Mutating a nanobody against UPF0102 protein Tph_c10340

The starting design is a 124-residue nanobody that lies across a helix of its target, the UPF0102 protein Tph_c10340 from the Terrabacteria group, with CDR3 running alongside a nearby strand. All structures and binding effects here are computed rather than measured, and may be mistaken.

Target: MGSARSVGLRGEELALSFLSRLGYHLLEKNYRCRLGEIDLIMKDGQNLVFIEVKTRRSDSYGAPQEAVGPLKQAKIRKLARYYLMTKGIREQQVRFDVVAIRFGGGKYHIEHLKGVF

Starting nanobody: EVQLVESGGGVVQPGGSLRLSCAASGFTTRYDLYYWYRQAAGIERELIASIVVGGVSRYADSVKGRFTISRDNSENTMYLQMNSLRAEDTGLYYCVKVDFLRYVVEVTEESVHWGQGTLVTVSS

This is the structural model for those sequences.
Amino acid sequence: MGSARSVGLRGEELALSFLSRLGYHLLEKNYRCRLGEIDLIMKDGQNLVFIEVKTRRSDSYGAPQEAVGPLKQAKIRKLARYYLMTKGIREQQVRFDVVAIRFGGGKYHIEHLKGVF
Amino acid sequence: EVQLVESGGGVVQPGGSLRLSCAASGFTTRYDLYYWYRQAAGIERELIASIVVGGVSRYADSVKGRFTISRDNSENTMYLQMNSLRAEDTGLYYCVKVDFLRYVVEVTEESVHWGQGTLVTVSS
């Protein structure tokens, strides 16, 4: 009962704590609008960062890190433009990250993929 | 070694309130994750609330609107304010801490700490 899996950890909570420890500042969690949703929106210095958190079970064969497909990327870019518009932000460096979390062997392993689209 | 001590449990009437405390000793950071679980007799443990850095919290539907999780980093203490208590809230309440150390890219069994529990009884 002491394993990380037995606690029911959510990937978004792990990602938030991980990125916050690296100096990122949270702006939105589970942001939703009619164009879609994004797990985290944070600031990393001058960058407004849109973050997709992917959690997957690592089986005995090892699963590769999964990229965000072209359709999802397009949706996230549209969402980002909408977010900037609703905040009245006209000039802003943006970045799109993935935090990949694999569970296997009673462990969560966190990989942060900066600027992947 | 990290140890968690829960307190604040007791007997209360339906509609009443209790405030549970979880004092952590040993190494702690503001980036650690804290959880409250409860276990009624004959039922599996249920995650009821979590809190992470910045005060970001999550609640089970069964307690949403009635329970509030919070933390005081200066005293290494997490709280669960329980209002409008119901008979079905009776159970043993556990504090759980997940360590988030600098440069940690894995969360393992050694990162997870459980308290011994504090009993809450809601009865007429």

Numbering is sequential along each chain. Binder Tyr35, Ser50 and Arg58 make polar contacts with target Glu13 on the helix, while binder Tyr31 and Phe100 meet target Ser17 and Arg21. Binder Val105 and Val107 form backbone hydrogen bonds with the strand. Each mutant is compared with the working design, the best so far.

The first mutant, Val105Ile in CDR3, scores below the starting design. Valine rests against target His109 and shares a backbone hydrogen bond with target Ile110. The mutant cannot be placed reliably, so crowding by the extra carbon is only a possible explanation.

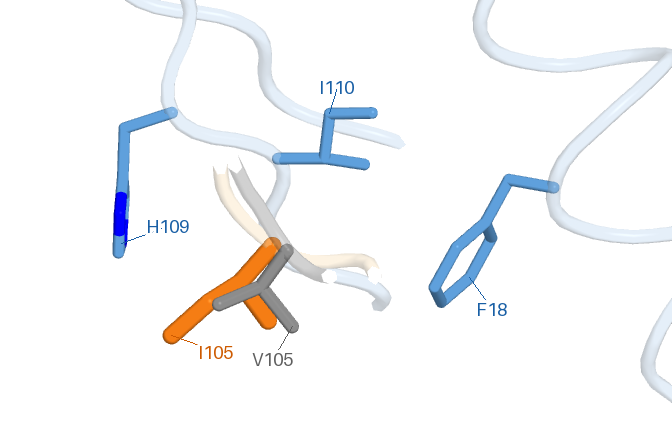
Val105Ile near target Phe18, His109 and Ile110, with the old side chain gray, the new one orange and target residues blue. These views use one predicted model apiece and draw its polar contacts as dashes; the text goes by what most predictions agree on, which may be fewer bonds.

Tyr31Arg with Leu101Trp is disfavored by the calculation. Tyr31 in CDR1 lies against target Ser20 and Arg21, and the backbone of Leu101 in CDR3 bonds to that arginine. Charge repulsion is plausible, but the mutant's placement is uncertain and the pair does not separate the two effects.

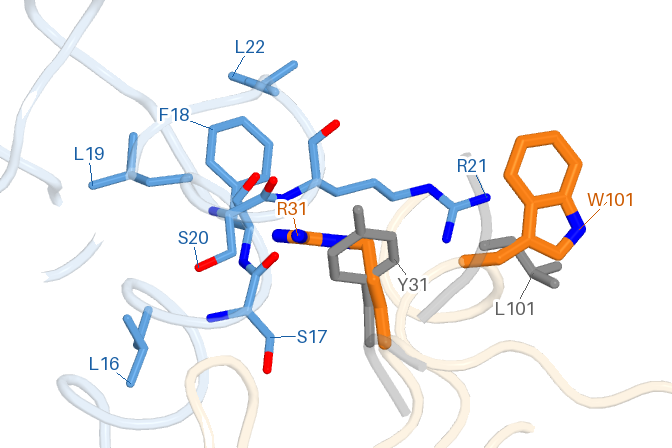
Tyr31Arg and Leu101Trp laid onto the earlier pose, beside target Leu16 through Leu22.

Val105Pro is predicted to boost binding and is carried forward. Proline keeps the backbone bond to target Ile110 and packs against target Phe18 instead of His109, although binder Phe100 loses its backbone bond to target Arg21. The compact ring may suit this hydrophobic spot while stiffening CDR3.

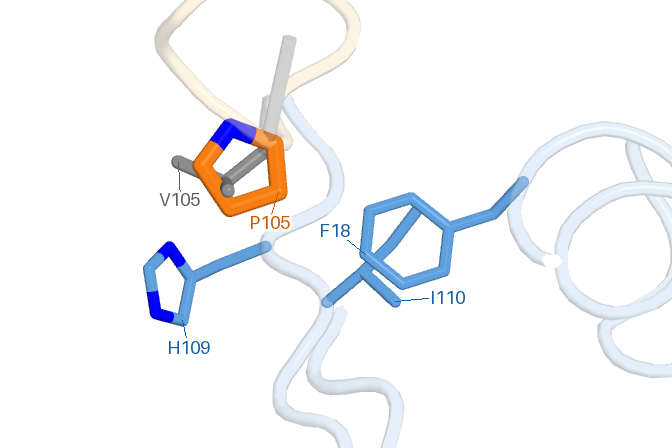
Val105Pro with target Phe18, His109 and Ile110.

With Leu33Ser in CDR1, predicted affinity is much lower. Leucine covers target Glu13, Leu14 and Ser17 along the helix. No dependable pose emerges for the mutant, but a small, polar serine would probably leave that surface poorly covered.

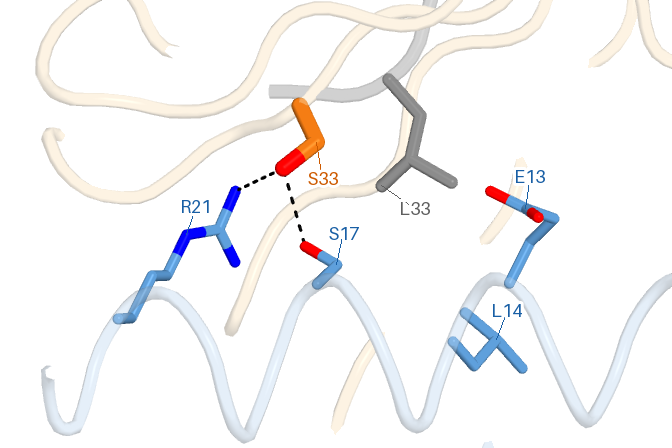
Leu33Ser with target Glu13, Leu14, Ser17 and Arg21.

Val56Trp with Pro105Phe scores far below the working design. Val56 in CDR2 touches target Leu16 and Lys29, while Pro105 sits against target Phe18. Either aromatic replacement could be too bulky, though neither can be singled out and the modelled complex is unreliable.

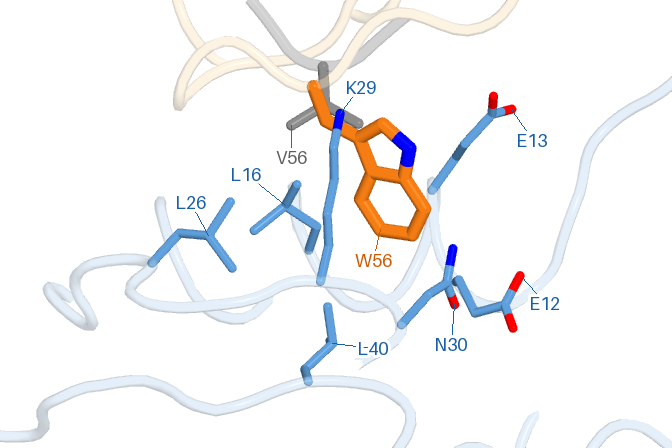
Val56Trp with nearby target residues, including Leu16, Leu26 and Lys29.

The calculation strongly disfavors Val52Asn. This CDR2 valine nestles against target Glu13 and Leu16. The asparagine's contacts are unknown, but burying an amide is costly without hydrogen-bond partners, which may explain the result.

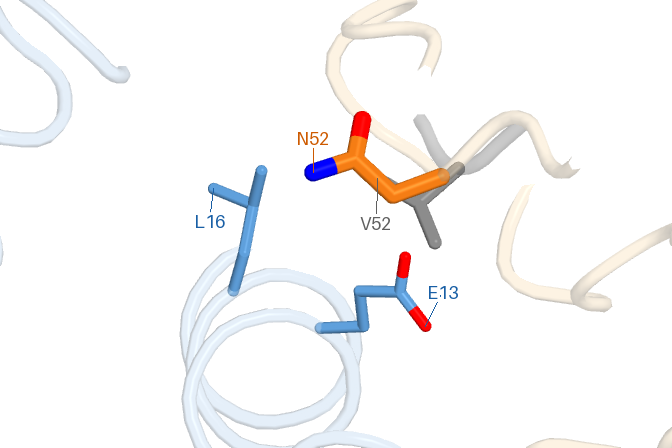
Val52Asn laid onto the earlier pose, beside target Glu13 and Leu16.

Glu106Asn with Glu109Ser is predicted to diminish binding sharply. These CDR3 glutamates touch target His109 and Ser3, respectively, and neither forms a salt bridge. With no trustworthy mutant structure, the contacts do not explain so large a drop, though losing two negative charges near a basic target surface might matter.

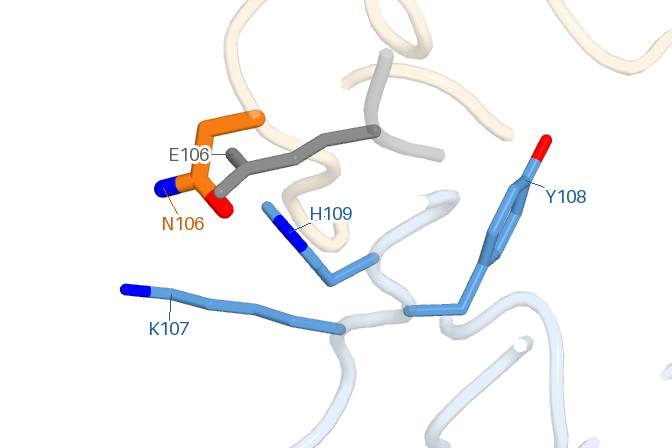
Glu106Asn with target Lys107, Tyr108 and His109.

Predicted affinity is far lower for Val98Tyr. The valine, early in CDR3, meets Leu9 in the target loop preceding the helix. The mutant's position is unresolved, but a phenol ring may need more room than this spot offers.

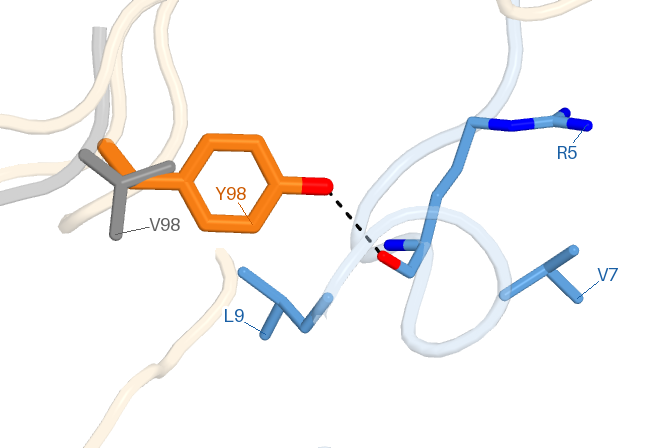
Val98Tyr with target Arg5, Val7 and Leu9.

Val107Trp is heavily disfavored by the calculation. Valine contacts target Leu9 and Tyr108 while pairing its backbone with the latter. A bulky indole could pry CDR3 away from the strand, although there is no reliable pose to confirm this.

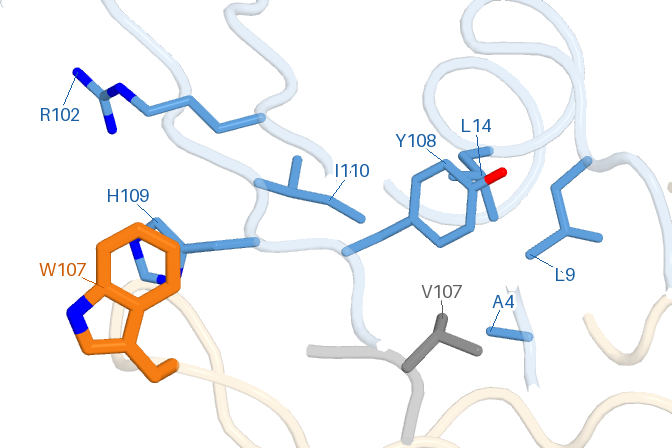
Val107Trp laid onto the earlier pose, near target Leu9, Leu14, Tyr108 and Ile110.

Phe100Ile with Tyr103Gly, both in CDR3, scores above the working design and replaces it. Phenylalanine touches target Leu14, Ser17, Arg21 and Ile110, whereas isoleucine packs only against Ser17 and regains the backbone bond to Arg21. Tyr103 has no consistent contact, and glycine just grazes target Phe18 and Leu22. Binder Thr29 and Arg102 now reach target Arg21, while Pro105 and Val107 lose their packing against target Phe18 and Tyr108, respectively. Smaller residues may let the loop resettle, but neither mutation can take the credit alone.

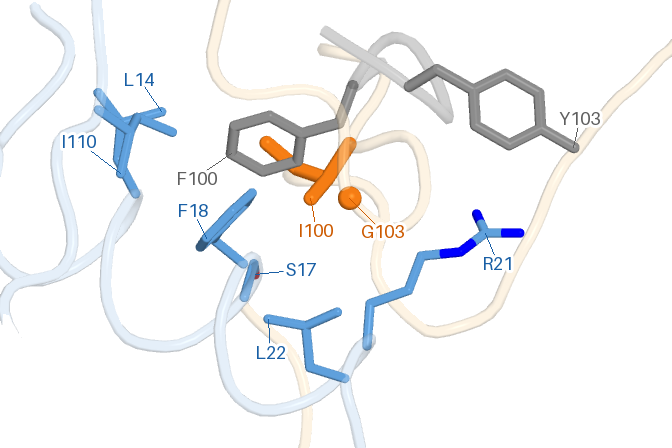
Phe100Ile and Tyr103Gly near target Ser17, Phe18, Arg21 and Leu22.

For Gly54Tyr in CDR2, predicted affinity is higher, and the mutation is kept. Glycine makes no lasting contact, but tyrosine lies against target Leu16 and Leu26 and hydrogen-bonds to the backbone of target Tyr24 and Leu26. Binder Leu33 gains contact with target Leu14, while binder Val52 loses target Leu16. The ring probably helps by covering the leucines as its hydroxyl anchors to exposed backbone.

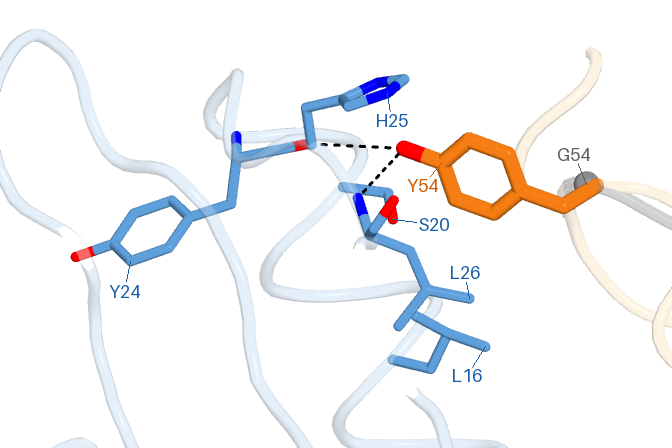
Gly54Tyr with target Leu16, Ser20, Tyr24, His25 and Leu26.

Glu109Asp leaves predicted binding about the same and is not adopted. Glutamate by now only brushes target Arg5 and Gly106, whereas aspartate touches target Ser3 and bonds to the backbone of target Ala4. Other contacts form near the target's N-terminus, but binder Tyr54 loses its bond to target Tyr24, so gains and losses may cancel.

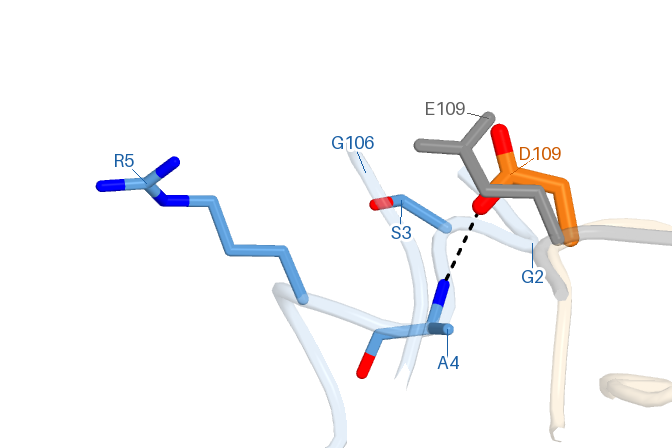
Glu109Asp with target Gly2 through Arg5 and Gly106.

Ser50Tyr in CDR2 is predicted to diminish binding. Like serine, tyrosine hydrogen-bonds to target Glu13, and it adds packing there and along target Val7 to Leu9, plus a bond to the backbone of target Arg10. Despite further gains elsewhere, binder Thr29, Tyr31 and Leu33 each lose an interaction with the helix. The larger side chain may shift CDR1 out of place.

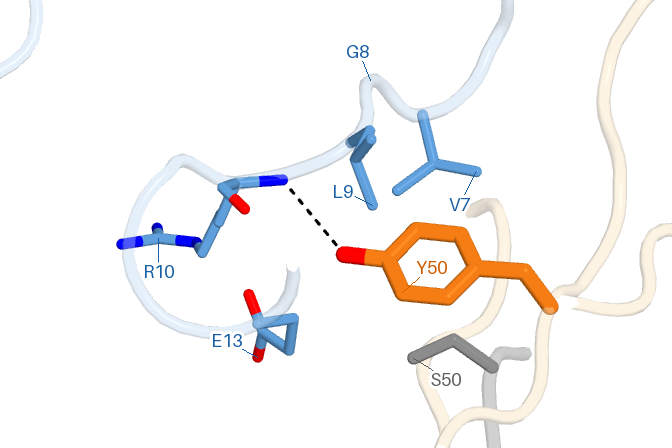
Ser50Tyr with target Val7 through Arg10 and Glu13.

Gly103Val scores below the working design. Glycine's faint touch on target Phe18 and Leu22 disappears, and valine finds no stable partner. Binder Ile100 and Pro105 pick up target Phe18, but binder Thr29 leaves target Arg21. The loop may prefer a backbone shape that glycine adopts more easily.

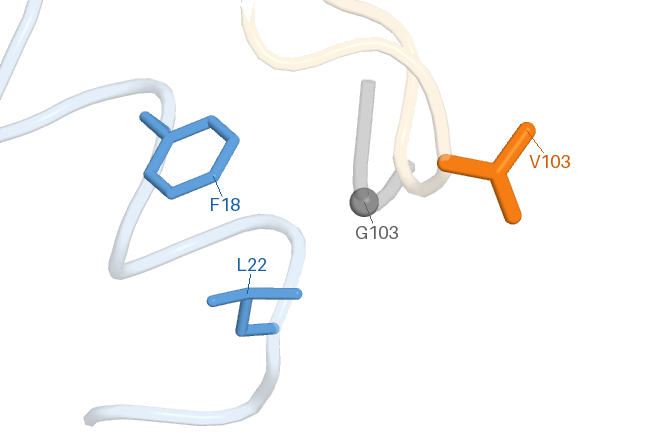
Gly103Val with target Phe18 and Leu22.

Tyr31Arg alone is strongly disfavored by the calculation. Tyrosine leans on target Ser20 and Arg21, with a backbone bond to target Ser17, and the mutant cannot be positioned with confidence. Placing a positive charge beside Arg21 could account for both mutants that carry this mutation.

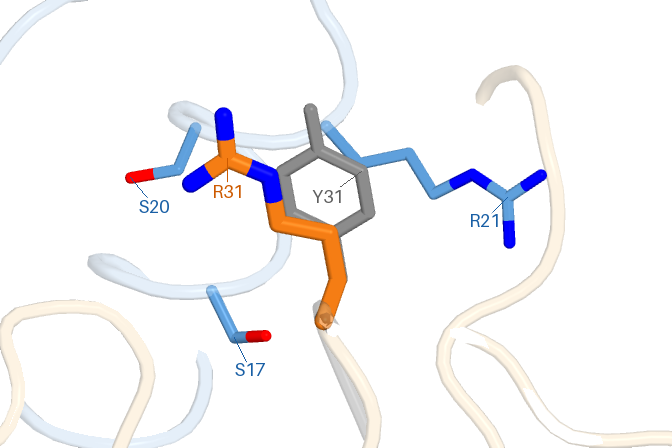
Tyr31Arg laid onto the earlier pose, beside target Ser17, Ser20 and Arg21.

The best design overall carries Gly54Tyr, Phe100Ile, Tyr103Gly and Val105Pro. It scores far above the start, with moderate confidence in its predicted interface.

Final nanobody: EVQLVESGGGVVQPGGSLRLSCAASGFTTRYDLYYWYRQAAGIERELIASIVVYGVSRYADSVKGRFTISRDNSENTMYLQMNSLRAEDTGLYYCVKVDILRGVPEVTEESVHWGQGTLVTVSS

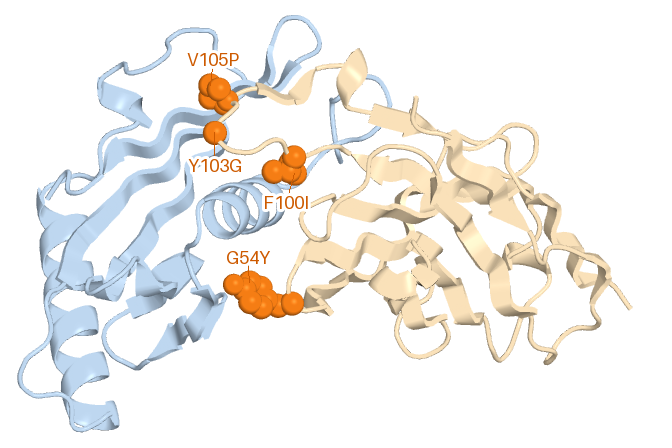
The final complex, with the target pale blue, the binder pale orange and side chains that differ from the start as orange spheres.

Against this target, the predictions favor a binder that covers the helix and pairs with the neighboring strand. On the helix side, they prefer aromatic Tyr31 beside target Arg21, nonpolar Leu33 and Val52, and Tyr54 reaching both leucine side chains and exposed backbone. Small Ser50 joins Tyr35 and Arg58 in bonding to target Glu13. In CDR3, they favor compact Val98, Pro105 and Val107, with Ile100 and Gly103 together, and accept either acid at 109.

The predictions argue against arginine at binder position 31, small polar residues at 33 or 52, large aromatics at 50, 98 or 107, valine at 103, isoleucine at 105, and removing both acids at 106 and 109. Added bulk appears most useful where it reaches uncovered target surface without unsettling the hold on the helix.